Substitutions in a minibinder against an Aeoliella straminimaris protein

The surface this binder covers is a patch of strands and neighbouring loops on a carboxypeptidase-like regulatory domain-containing protein from Aeoliella straminimaris. All structures and binding effects described here are computed, not measured.

The target sequence is: MNRPGFSRLAFSMAAALLLSGCSTSDPMAVVTGVVTVGTTPVGPCSVQFHPVGGGRPIATTTEGEGSYQIALPPGTYNVVVRPSVHLPEGWKEGDPVPDPPVAVPKDYTQATTTKLQVKVEQPQDFTKDLQM

The starting binder sequence is: EISLFKEEGKLAFRVKGEDGKEYIVYIKINKDDDDIFDVQIIDKDNISFEFDEDKDEIIDIVSSMIGVGEDEIEDAIQKILNQ

In silico complex, binder last:
């Protein structure tokens, strides 16, 4: 059964209540925060969490005001931000893509050059703003 | 749930996410490095998210970002590459 994110139904209903601790599976921290360039929120954008030393990245998107939320297992992550763009009416594949409204400095768009880092030491929720 | 379609002579796939949102995903091999894929994800509001990574990272990023199983994304990528 290939159900991506089995959390579609049960997760949205039950997990919200509860809580009840998913201490039984992979322990995770829910990390929340706001992505900014200087003091300007970057949203929507994609935020990619690349484990230091290699491993499988985990990605999410931000809301329009730059807020994000992601569940991460313990580890240290290099954080990549890629801005989004709003495509013009009638855009089709092959057309030029507009520049993003907020410029993300180029170093933050690659795992090898980013200075953003999130360290999850314990599976305990916390807030981490990502300022570029 | 993933379905393939053709646009401008290229294959792409459409994904229906957990909250009923649909995404269109275009994937092509990078012109400078054939181990890298250029990916564009477009949501229903015409917001475009673009990035480039190797195949395994693309699978992980797309799966986690839009909530689709990794096996389904990998199968769709293979069909696009085999067109």

The binder's fifth strand pairs through its backbone with target V85 and L87. Its first helix lies along target R56 to T61, and its earlier strands face the loop carrying target W91, K92 and E93. Each step modifies the reference, meaning the best design so far, and is compared with it.

What follows from E to D at position 7, F to Q at position 49 and E to R at position 50? Binder E7 grazes target K92 and E93, F49 rests on target P44, C45, S46, T61 and S84, and E50 meets target V97. Predicted affinity falls, and the reference stands. D7 touches target E93 and R50 keeps V97, while Q49 hydrogen bonds to target S46 and S84 but leaves P44, C45 and T61. Those bonds may be poor compensation for an aromatic ring's broad contact.

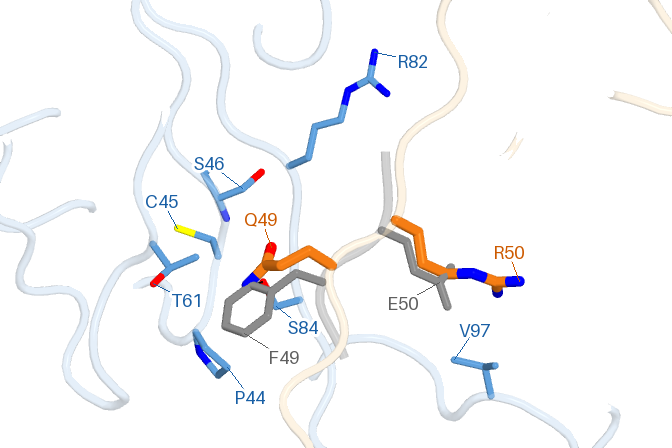
F to Q at position 49 and E to R at position 50 near target P44, S46, S84 and V97, with old side chains gray, new ones orange and target residues blue. The close-ups each come from a single predicted structure, whose polar contacts are dashed; the text goes by what most predictions agree on, which may be fewer bonds.

How does I to T at position 47 fare? This isoleucine, on the binder's fifth strand, touches target P44 and H86. The substitution is predicted to be beneficial and enters the reference. T47 keeps only P44, and binder K10 loses its salt bridge to target E93, so the contacts do not explain the gain. Threonine may preserve a strand-friendly branched shape while exposing less hydrophobic surface.

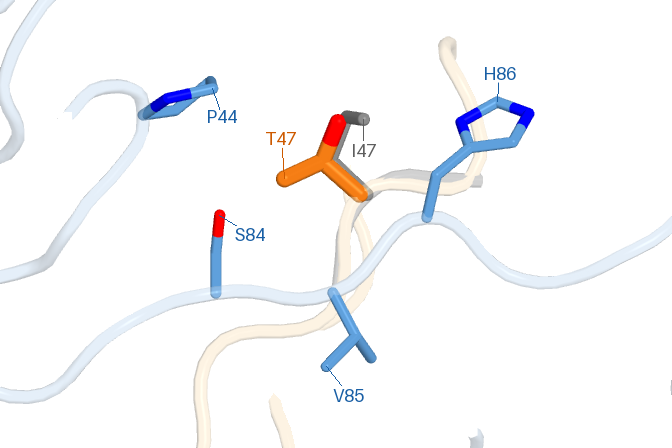
I to T at position 47, with target P44, S84, V85 and H86.

What about S to Y at position 48, D to K at position 52 and S to V at position 64? Binder S48 pairs with target V85 and touches L87, D52 forms a salt bridge with target R82, and S64 lies on target I58 and hydrogen bonds to the A59 backbone. Predicted affinity falls sharply, and no reliable complex emerges. Tyrosine could crowd the strand pairing, lysine could repel R82, and valine lacks serine's hydroxyl.

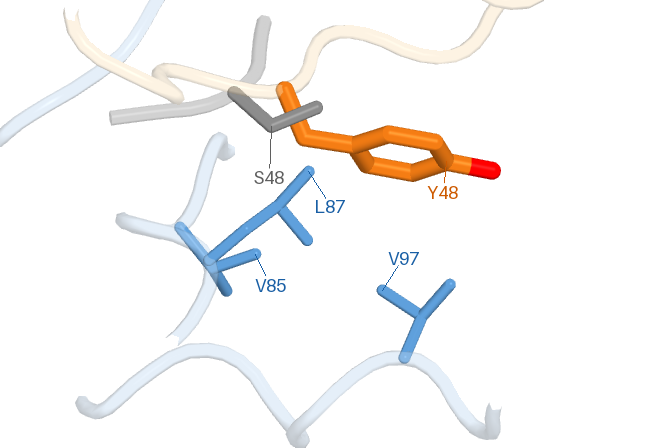
S to Y at position 48, with target V85, L87 and V97.

What is the effect of K to V at position 10, N to K at position 46 and E to N at position 53? Binder K10 now has no stable partner, N46 pairs with the target L87 backbone, and E53 only brushes target Q48 and H50. The set is predicted to strengthen binding, and all three carry forward. K46 preserves the pairing, N53 hydrogen bonds to target Q48, and V10 touches target E93. Binder E8 also settles against target K92 and E93. The added contacts may help, though no single substitution can be credited.

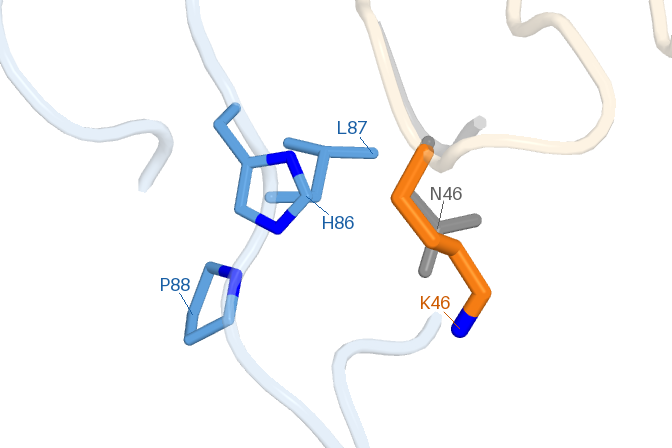
N to K at position 46, with target H86, L87 and P88.

What does S to G at position 48 do alone? The binder's serine pairs with target V85 and leans on L87. This step is predicted to weaken binding greatly. G48 keeps the backbone bond but loses L87, and binder E8 and V10 come away from the target's K92 and E93 loop. Glycine probably removes useful packing and loosens the strand.

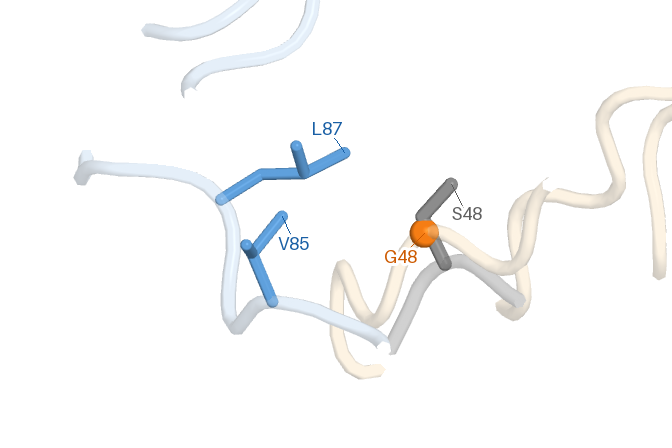
S to G at position 48, with target V85 and L87.

What if S to G at position 48 comes with F to Y at position 49 and E to D at position 57? Besides the serine's contacts, this involves binder F49's patch around target S46 and the contact of binder E57, in the first helix, with target P57. Predicted affinity falls, though less steeply than with glycine alone. G48 again lacks L87, Y49 keeps the patch except P44, and D57 still reaches P57. One or both companions may partly offset the glycine.

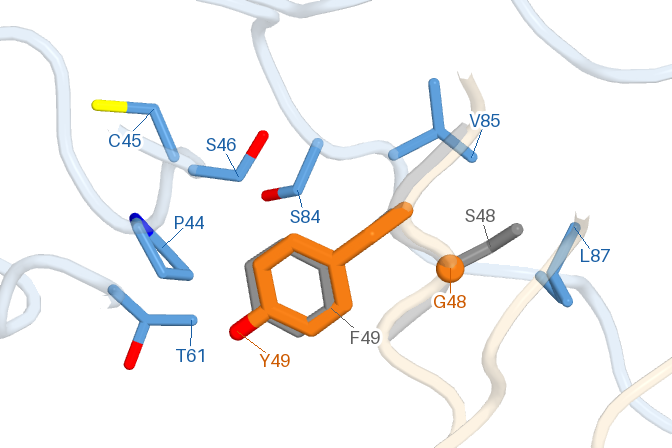
F to Y at position 49 and S to G at position 48, with target S46, T61, S84, V85 and L87.

How do E to R at position 7, T to D at position 47 and E to D at position 70 work together? Binder E7 touches target E93, T47 touches target P44, and E70, in the second helix, forms a salt bridge with target R56. The combination is predicted to be deleterious. R7 gains a salt bridge to E93, D47 trades P44 for a hydrogen bond to target H86, and D70 keeps R56. However, binder K28 loses its own bridge to E93 and binder E8 leaves that loop, so the new bridge may merely replace an existing one.

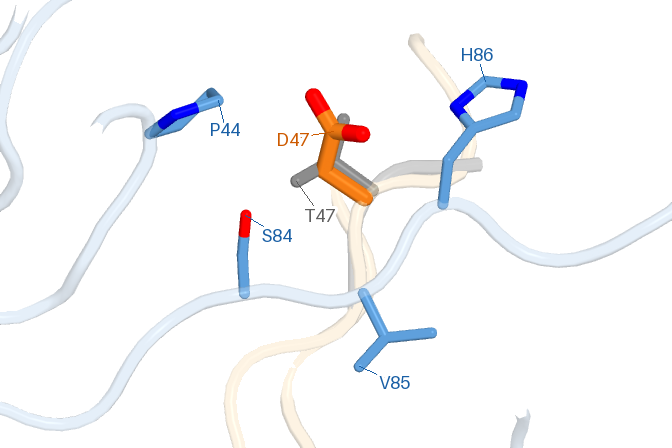
T to D at position 47, with target P44, S84, V85 and H86.

What comes of Q to M at position 40, E to N at position 57 and I to R at position 61? Binder Q40, on the fourth strand, lies against target W91, E57 against target P57, and I61 against target P57 and A59. A large drop in affinity is predicted, with no dependable placement of the binder. One plausible cause is a long, charged arginine where a compact hydrophobic residue meets the target.

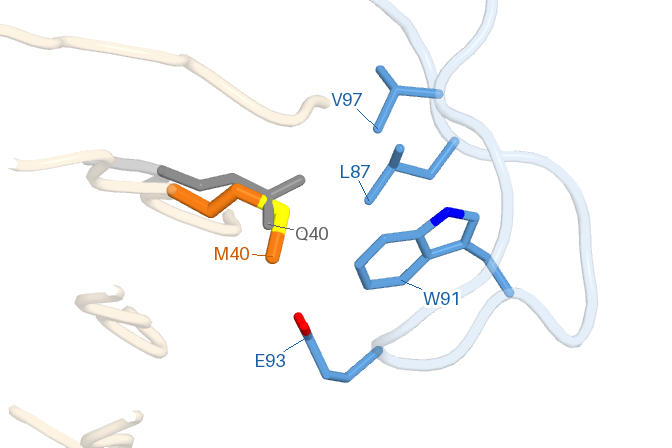
Q to M at position 40, overlaid on the earlier design's pose, with target L87, W91, E93 and V97.

What of E to L at position 7, K to R at position 28 and D to A at position 45? Binder E7 touches target E93, K28 forms a salt bridge with it, and D45 makes a backbone hydrogen bond with target H86. Binding is predicted to weaken severely, and the docking becomes uncertain. Arginine retains the charge and alanine could retain a backbone bond, so the cause is unclear. Aspartate may help shape the binder loop leading into the fifth strand.

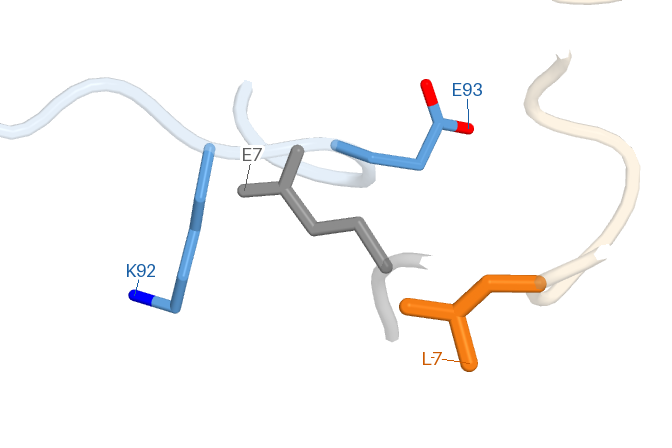
E to L at position 7, overlaid on the earlier design's pose, with target K92 and E93.

Where do K to Q at position 28, E to P at position 50 and D to P at position 60 lead? Binder K28 pairs with target E93, E50 touches target V97, and D60 lies on target R56 and P57, forming a salt bridge with the arginine. Predicted affinity falls a long way. Q28 has no lasting contact, P50 just skims target P83, and P60 keeps its packing without the bridge. Lost charge pairing probably adds to the strain of prolines in a strand and a helix.

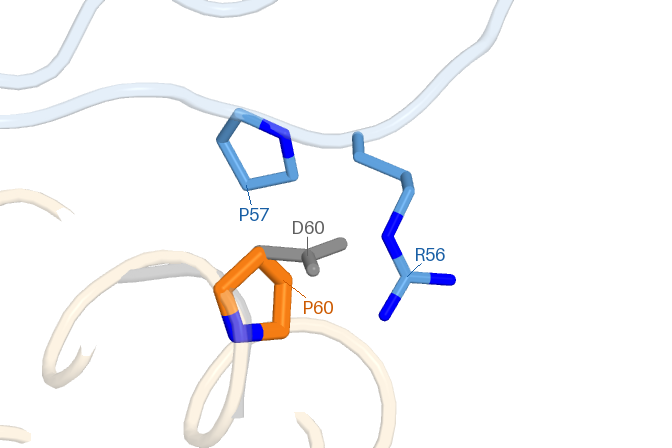
D to P at position 60, with target R56 and P57.

What happens with T to I at position 47, S to A at position 48 and E to D at position 57? The outgoing residues touch, respectively, target P44, target V85 and L87, and target P57. The step is predicted to be strongly deleterious, leaving no trustworthy pose. It undoes the favorable threonine and removes the hydroxyl at binder position 48, either of which may contribute.

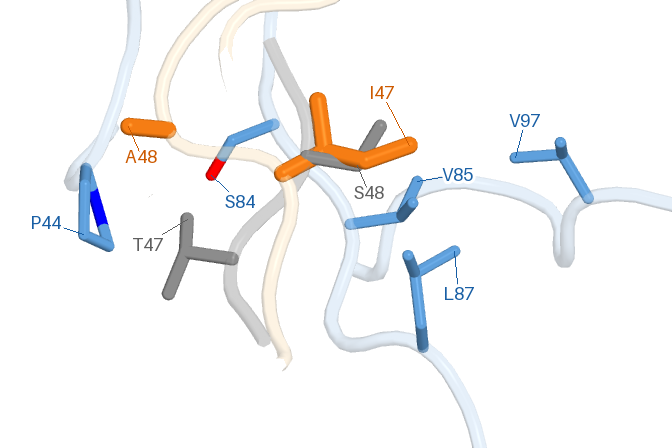
T to I at position 47 and S to A at position 48, overlaid on the earlier design's pose, with target P44, V85 and L87.

How does the binder take E to K at position 57, M to F at position 65 and E to K at position 70? Binder E57 touches target P57 and E70 pairs with target R56, while M65 spreads over target S46, A59, T60 and T61 and bonds to the A59 backbone. Predicted affinity plunges, and the binder finds no convincing position. The lysines likely repel R56, and a rigid ring may not fit where flexible methionine does.

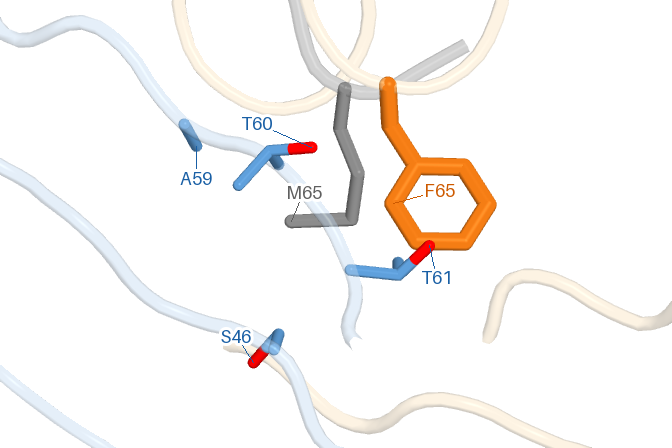
M to F at position 65, overlaid on the earlier design's pose, with target S46, A59, T60 and T61.

What results from F to Y at position 49, I to V at position 61 and I to L at position 66? Binder F49 covers target P44, C45, S46, T61 and S84, I61 touches target P57 and A59, and I66 has no regular target contact. Predicted affinity rises, and this becomes the reference. Y49 keeps the whole patch, V61 touches target Q48 and P57, and L66 stays off the interface. These conservative substitutions may refine the fit, but their shares cannot be separated.

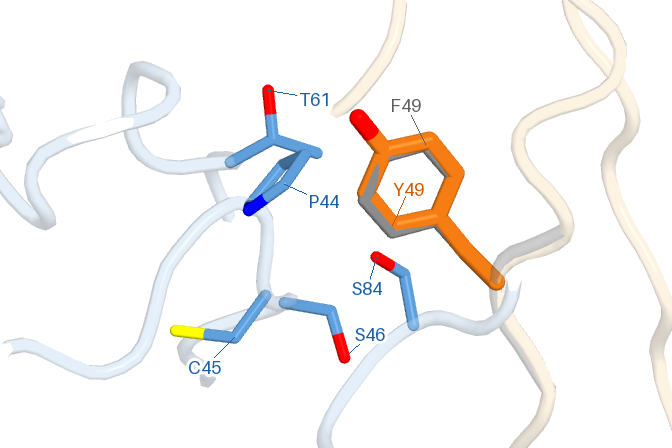
F to Y at position 49, with target P44, C45, S46, T61 and S84.

What do L to I at position 4, F to H at position 5 and E to P at position 18 bring? These residues, in the binder's first strand and a loop, make no sustained contact with the target. They are predicted to weaken binding. Their replacements make none either, yet binder E7, E8 and V10 lose contacts with target K92 or E93. A disturbance of the binder's own sheet could be responsible.

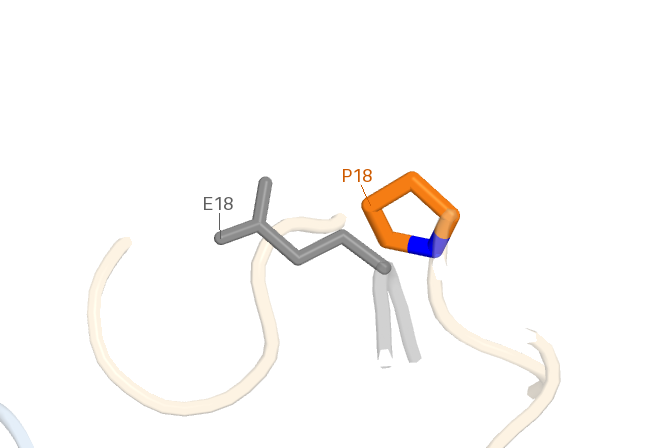
E to P at position 18, with no target residue near enough to be drawn.

How do Q to L at position 40, E to P at position 50 and E to D at position 57 compare? The old side chains meet target W91, V97 and P57, respectively. Here predicted affinity falls. L40 reaches both W91 and V97, P50 shifts to target V85, and D57 keeps P57. Binder K28 loses its bridge to target E93, and binder E8 and V10 lose contacts on that loop, which may outweigh the added packing.

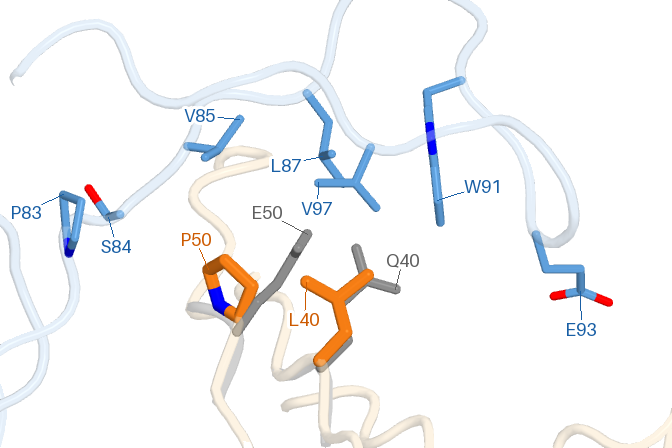
Q to L at position 40 and E to P at position 50, with target V85, W91, E93 and V97.

What follows from E to Q at position 50, V to F at position 61 and E to P at position 70? Binder E50 touches target V97, V61 sits against target Q48 and P57, and E70 pairs with target R56. The predicted effect is severely deleterious, with no credible bound arrangement. Phenylalanine may be too large for valine's space, and proline both removes a charge and can distort a helix.

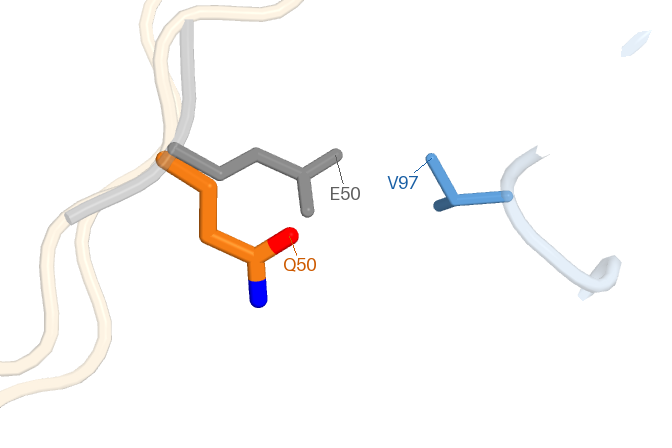
E to Q at position 50, overlaid on the earlier design's pose, with target V97.

The best design overall carries V10, K46, T47, Y49, N53, V61 and L66. It is predicted to bind far better than the start, with a confidently modelled interface.

Its sequence is: EISLFKEEGVLAFRVKGEDGKEYIVYIKINKDDDDIFDVQIIDKDKTSYEFDNDKDEIIDVVSSMLGVGEDEIEDAIQKILNQ

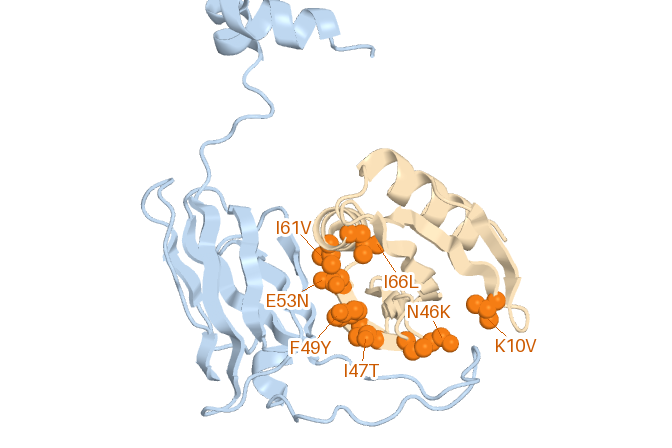
The final complex, with the target pale blue, the binder pale orange and side chains that differ from the start as orange spheres.

The predictions favor a binder strand that pairs with target V85 and L87 through positions 46 and 48, with threonine at 47, serine at 48 and an aromatic ring at 49 covering the patch around target S46. The clearest evidence concerns positions 47 and 48, which were each substituted alone. Along the binder's helix, the favored arrangement has a compact hydrophobic residue at 61, serine at 64 and methionine at 65.

Around this centre, the preferred designs keep binder D60 and E70 opposite target R56, D52 opposite target R82, and K28 opposite target E93. Binder N53 bonds to target Q48, and binder Q40 and I42 rest on target W91. The predictions disfavor glycine at binder position 48 and, from grouped substitutions only, bulky residues at 61, positive charges facing the target's arginines, and prolines in the binder's strands or helices.